A tryptophan on a strand stands out in an otherwise mostly helical site on our target, a Fido domain-containing protein from the Parcubacteria group.

Target sequence: MARIQKISVVDVEYVAFRLAKSLMEWDEPIPGFETRFPAKLESAINAPFQTFDKKSLYKGLLGKSAALFYFMIKDHPFQNGNKRIAVATLLYFLYSNGWWLSVSNDILYEFAKSVADSNPKLKDAELKRIEGFLGQSLVPQGLLK

Starting minibinder, 65 residues: MSEEEEEEEEEKEKDLFILTAEFVRFIIYKVLGVNKEKRKELKEKMIKIAEKYGLTDLLAWLRSQ

Folding the sequences together gives this model.
């Protein structure tokens, strides 16, 4: 059974906000962490790891990564910049689990925009579409040069 | 809002998303100690976006790297 490292609110704060602030003392291009809606952020980060009847609702790294990306974009846990924070969170989540996303940032932007524009009534189909996109682009970190 | 203003806002949104992804990748590559050529490329790309939008603190930091 593969164990997936869970991401926390503290990890999101650290990666997306504290590193930027401690290194550069600036609030752009990432908005301030204080613009979050705390309950929405907690929900978006924890939902991918939910179980029902002791079974994961979102299976494997791909399922959890897709759910994380989807909820961070669609649930609007921040007043602004949710696509930007979602991609930062995704890249960190994959990194912490030994993976890298081998796709250009231009392609990643267009994909993130398509997720944001997706019909919320078709969530399950969209999650499968995100899994497919991620599955085509994942590379183990041991193969990075 | 006019069509031109909507296109400028969409362009800025895309540029700032790309800058965010480039920054996170740059930091992770630096922490891992890998992809030195990719790190230089990311730095140059980030500088261009930071100049375009007048992000002077980020520019100063990038140029010190």
């Amino acid at each position: 059974m593969a164990r997936i490292q869970k991401i926390s609110v503290v990890d999101v704060e650290y990666v997306a906000f504290r590193l930027a602030k401690s290194l550069m003392e600036w609030d752009e291009p990432i908005p301030g962490f204080e613009t979050r809606f705390p309950a929405k952020l907690e929900s978006a980060i924890n939902a991918p790891f939910q179980t029902f009847d002791k079974k994961s609702l979102y299976k494997g790294l791909l399922g959890k990564s897709a759910a994380l990306f989807y909820f961070m974009i669609k649930d609007h846990p921040f007043q602004n910049g949710n696509k930007r924070i979602a991609v930062a969170t995704l890249l960190y989540f994959l990194y912490s689990n030994g993976w890298w996303l081998s796709v250009s940032n231009d392609i990643l932007y267009e994909f993130a925009k398509s997720v944001a524009d997706s019909n919320p009534k078709l969530k399950d189909a969209e999650l499968k579409r995100i899994e497919g996109f991620l599955g085509q682009s994942l590379v183990p970190q041991g193969l990075l040069k | 809002m006019s069509e031109e203003e909507e296109e400028e806002e969409e362009e800025k949104e895309k540029d700032l998303f790309i800058l965010t992804a480039e920054f996170v990748r740059f930091i992770i590559y630096k922490v891992l100690g890998v992809n030195k050529e990719k790190r230089k490329e990311l730095k140059e790309k980030m500088i261009k976006i930071a100049e375009k939008y007048g992000l002077t603190d980020l520019l100063a930091w990038l140029r010190s790297q």

The binder lays its first helix across the site, with further contacts from the following loop and the third helix. All structures here are computed models, and all binding outcomes are predictions, not measurements. Each mutant is built on and compared with the current lead, initially the starting design.

If we mutate binder Glu13 to Ser and Leu58 to Met, should we expect improvement?

Result: No, expect a decline. In the first helix, Ser13 cannot keep glutamate's salt bridge to target Lys83. In the third, Met58 trades target Met24 for Leu23 and Trp26. The lost charge pair is a plausible cause, though either mutation could contribute.

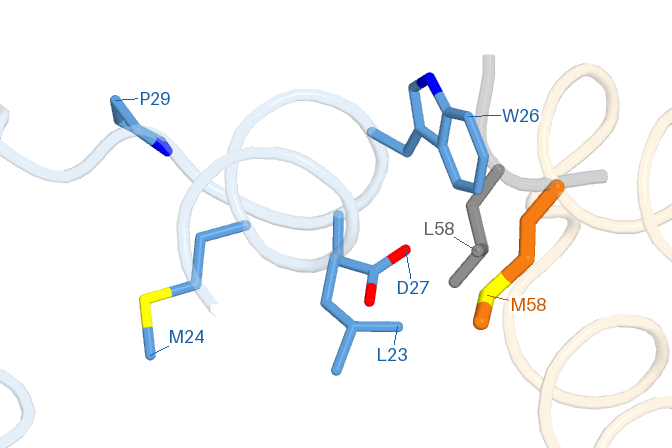
Binder Leu58 (gray) to Met (orange), with target Leu23, Met24 and Trp26 in blue. These views use one predicted model apiece and draw its polar contacts as dashes; the discussion ignores those that don't recur across predictions.

If the binder carries Lys14 to Phe and Phe17 to Tyr, does binding get stronger?

Result: No, it is predicted to weaken greatly. Position 14 loses its contact with target Tyr109 and salt bridge to Glu110. Binder Phe17 occupies a pocket formed by target Lys83, Arg84, Val87, Leu108, Tyr109 and Ala112. In the mutant the binder shifts, and Tyr17 instead meets target Val103 and hydrogen-bonds to the Leu101 backbone. The pocket may not accommodate a hydroxyl.

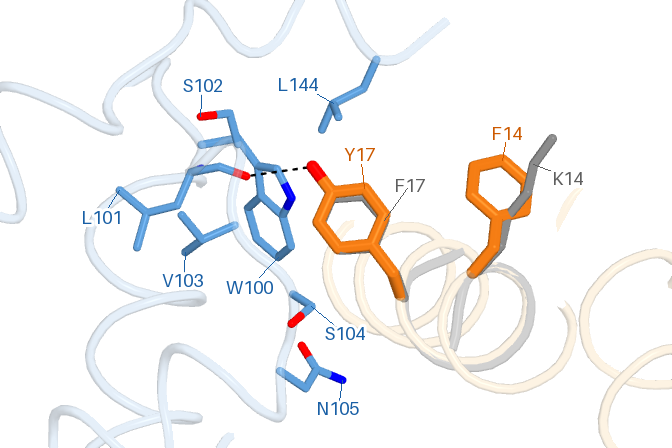
Binder Lys14 to Phe and Phe17 to Tyr, with the old binder overlaid on the new pose, near target Leu101 and Val103.

What is the expected outcome of binder Thr20 to Asp with Ile28 to Asn?

Result: Probably much diminished binding. In the current lead, Thr20 rests against target Ile30 and Arg84, and Ile28 against target Tyr95 and Trp100. The mutant cannot be placed reliably, perhaps because burying these more polar side chains is costly.

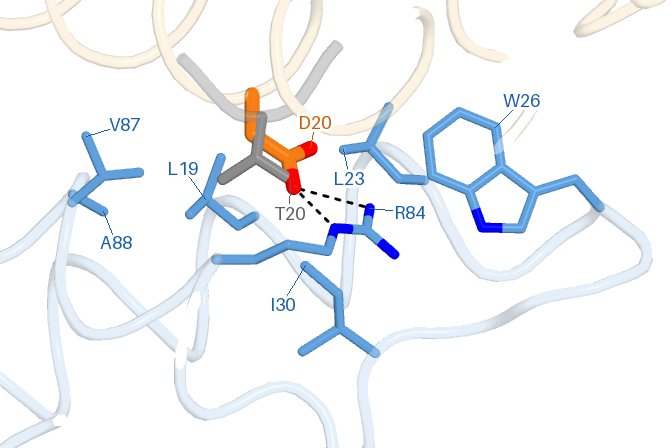
Binder Thr20 to Asp, near target Ile30 and Arg84.

Should the binder with Arg25 to Lys bind worse than the current lead?

Result: No, it is predicted to bind far better. Lys25 keeps arginine's contacts with target Leu91 and Trp100 and its hydrogen bonds to Asn105 and the Val103 backbone. It gives up a bond to the target's Leu101 backbone and adds packing against Asn105. The slimmer side chain may fit more comfortably, though the contacts hardly explain so large a gain. This mutant becomes the current lead.

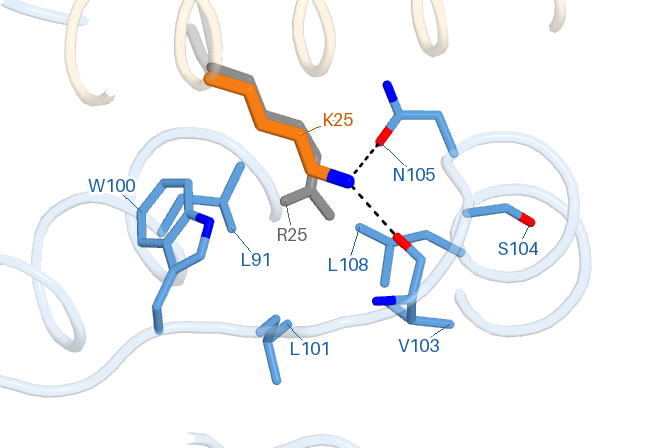
Binder Arg25 to Lys, among target Leu91, Trp100, Val103 and Asn105.

Would binder Val34 to Gln make any difference to binding?

Result: Yes, predicted binding is far weaker. From the loop after the first helix, Val34 leans on target Leu144 and Lys145. Glutamine makes no lasting contact, and neighboring binder Asn35 loses its backbone hydrogen bond to target Lys145. A compact nonpolar side chain seems to hold this loop in place.

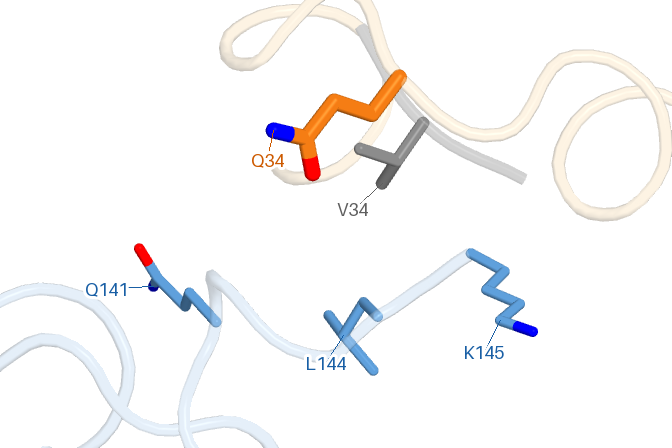
Binder Val34 to Gln, near target Leu144 and Lys145.

If we introduce Ile18 to Asn and Val34 to Leu, should we expect a better binder?

Result: No, expect a steep decline. Ile18 lies against target Asn105 and Asp106, and asparagine replaces the latter contact with a hydrogen bond. Leu34 loses valine's hold on target Leu144 and Lys145, hinting that shape matters in the loop as well as hydrophobicity. The two effects cannot be separated.

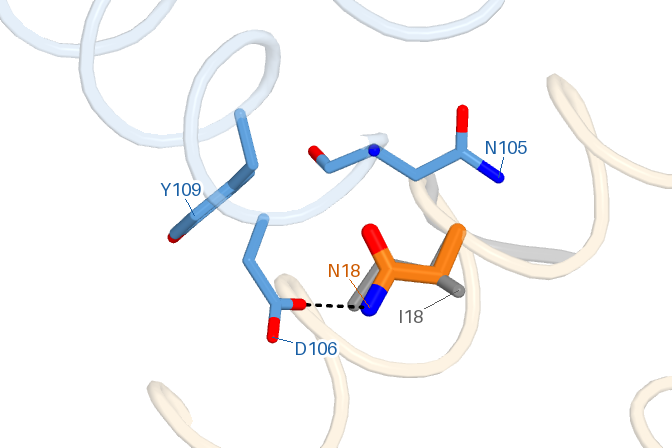
Binder Ile18 to Asn, beside target Asn105 and Asp106.

If the binder carries Asn35 to Ser, does it hold the target more tightly?

Result: No, predicted binding stays about the same. The loop loses its backbone hydrogen bond to target Lys145, while new contacts appear elsewhere, including binder Tyr29 with target Leu144. That bond seems dispensable, or at least replaceable.

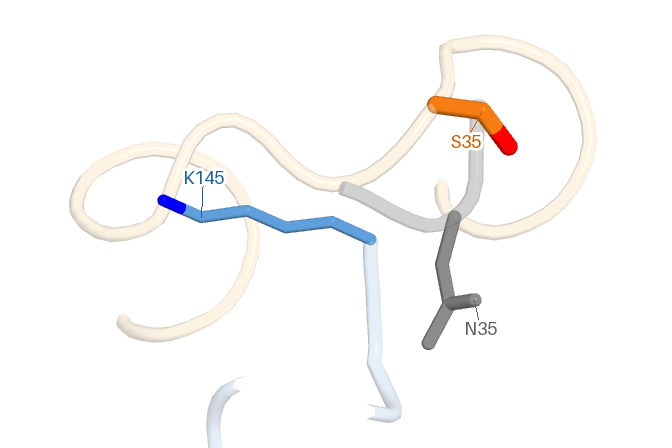
Binder Asn35 to Ser, beside target Lys145.

What outcome should we expect from binder Phe17 to Leu?

Result: Probably much poorer binding. Without the ring nestled among target Val87, Leu108, Tyr109 and their neighbors, the model finds no dependable arrangement for the binder. Leucine is nonpolar too, so the pocket apparently favors phenylalanine's size and flat shape.

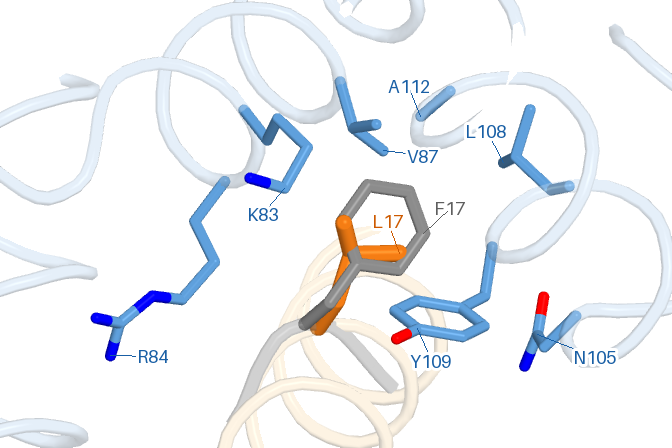
Binder Phe17 to Leu, among target Lys83, Arg84, Val87, Leu108 and Tyr109.

Should the binder with Glu13 to Arg and Lys14 to Met fare worse than the current lead?

Result: Yes, far worse in the prediction. The salt bridges to target Lys83 and Glu110 both disappear, although Met14 still touches target Tyr109. Arg13 also brings a positive charge toward target Lys83, so repulsion may add to the damage.

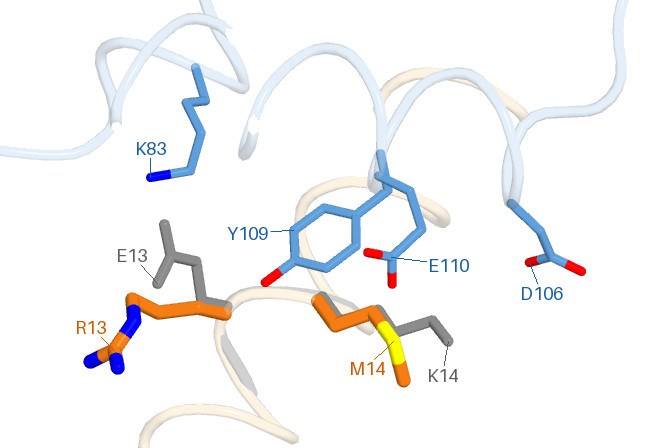
Binder Glu13 to Arg and Lys14 to Met, near target Lys83, Tyr109 and Glu110.

Would Leu19 to Phe leave the binder binding any differently?

Result: No, essentially no difference is predicted. Leu19 has no consistent target contact in the current lead, whereas phenylalanine reaches target Pro29. That contact may be too peripheral to matter.

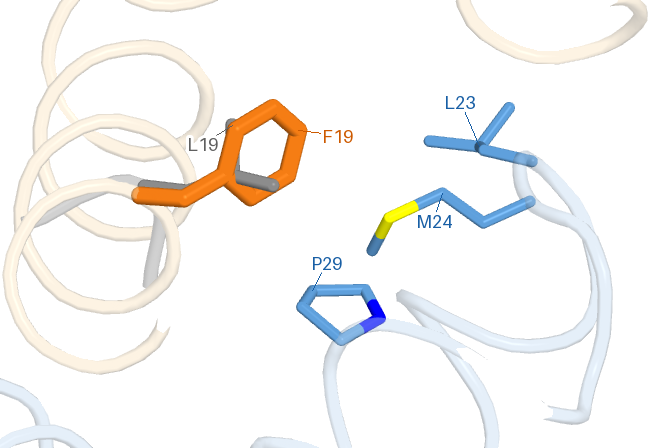
Binder Leu19 to Phe, near target Leu23, Met24 and Pro29.

If we mutate binder Thr20 to Phe, should we expect improvement?

Result: No, expect no meaningful change. The ring keeps threonine's contact with target Arg84 and adds Ala16, Ala20, Met24 and Ala88, while binder Leu16 leaves target Pro29. There appears to be room for nonpolar bulk, but more contacts need not make a better design.

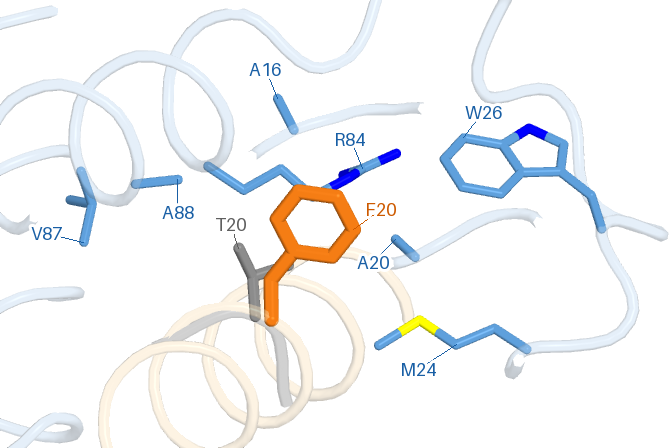
Binder Thr20 to Phe, among target Ala16, Ala20, Met24, Arg84 and Ala88.

With Ala21 to Ser in the binder, does binding strengthen?

Result: No, it is expected to weaken instead. Both side chains touch target Asn105, so the contacts offer no clear explanation. Possibly the hydroxyl sits poorly near the target's nonpolar Val87, Leu91 and Leu108.

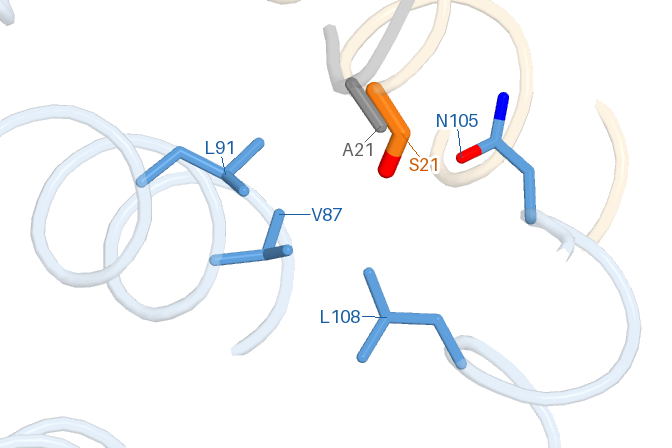
Binder Ala21 to Ser, near target Val87, Leu91, Asn105 and Leu108.

What is the expected effect of binder Tyr29 to Arg?

Result: Probably a large loss of binding. Tyrosine both lies against target Trp100 and hydrogen-bonds to it, while arginine keeps only the packing. Binder Val34 also loses target Leu144. The rigid aromatic side chain may help position the adjoining loop.

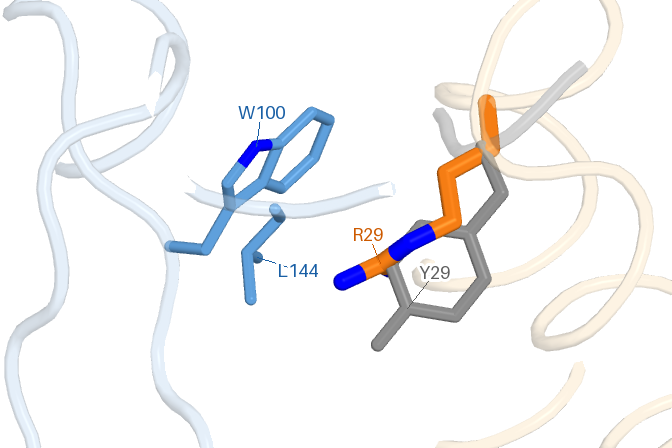
Binder Tyr29 to Arg, near target Trp100 and Leu144.

Should the binder with Glu13 to Asp and Ile18 to Leu bind worse than the current lead?

Result: No, it is predicted to bind better. Asp13 keeps the salt bridge to target Lys83 without glutamate's packing, and Leu18 keeps the contacts with target Asn105 and Asp106. The same chemistry in a different shape may fit better, but neither mutation can be credited alone. Both join Lys25 in the current lead.

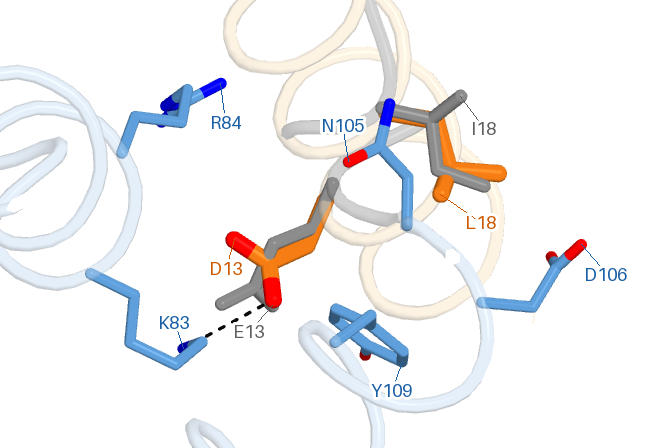
Binder Glu13 to Asp and Ile18 to Leu, near target Lys83, Asn105 and Asp106.

Would binder Leu58 to Phe change binding?

Result: No, computed binding is essentially unchanged. Either side chain rests on target Leu23, and the larger ring finds no additional partner.

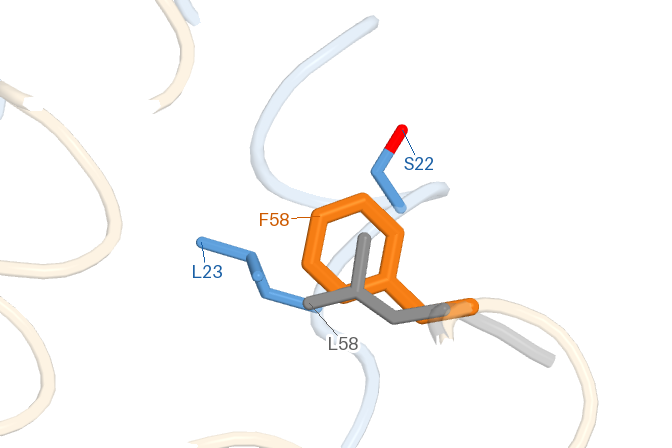
Binder Leu58 to Phe, beside target Ser22 and Leu23.

If we introduce Leu18 to Gln and Leu42 to Val, should we expect the binder to improve?

Result: No, expect a sharp decline. Gln18 exchanges packing on target Asp106 for a hydrogen bond, and position 42, in the second helix, loses a glancing contact with target Asn105. Binder Lys25 also packs less extensively, and binder Tyr29 loses its hydrogen bond to target Trp100. As with Asn18, a polar side chain may unsettle the helix, though neither is tested alone.

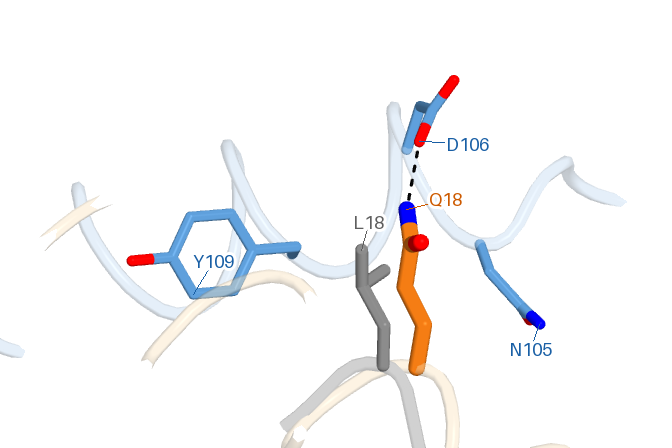
Binder Leu18 to Gln, near target Asn105, Asp106 and Tyr109.

The best design overall carries Glu13 to Asp, Ile18 to Leu and Arg25 to Lys. It is predicted to bind far better than the start, with a confidently modeled interface.

Final sequence: MSEEEEEEEEEKDKDLFLLTAEFVKFIIYKVLGVNKEKRKELKEKMIKIAEKYGLTDLLAWLRSQ

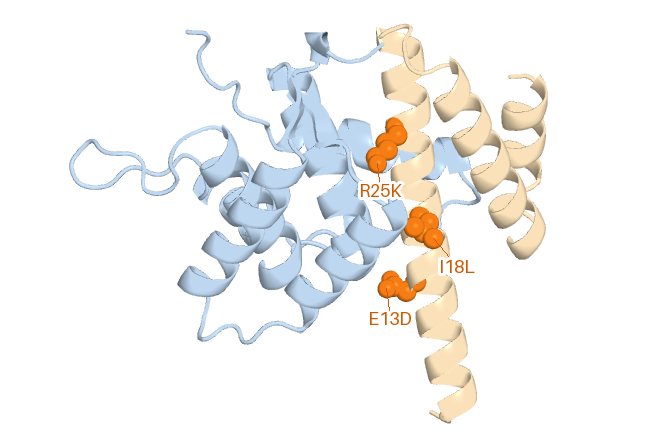
The final complex, with the target pale blue, the binder pale orange and the mutated side chains as orange spheres.

The predictions favor a binder whose first helix carries the interface: Phe17 in the pocket beside target Val87 and Tyr109, a small nonpolar Ala21, Lys25 reaching target Val103 and Asn105, and Tyr29 bonded to target Trp100. In the loop, they favor compact Val34 against target Leu144. Paired mutations suggest, less firmly, an acid at binder position 13, lysine at 14, and aliphatic side chains at 18 and 28.

Binder positions 19, 20 and 58 accept phenylalanine, and 35 accepts serine, without predicted gain. The predictions argue against reshaping Phe17 or Val34, removing the acid facing target Lys83, or trading nonpolar packing for polar groups, even when they offer a new hydrogen bond.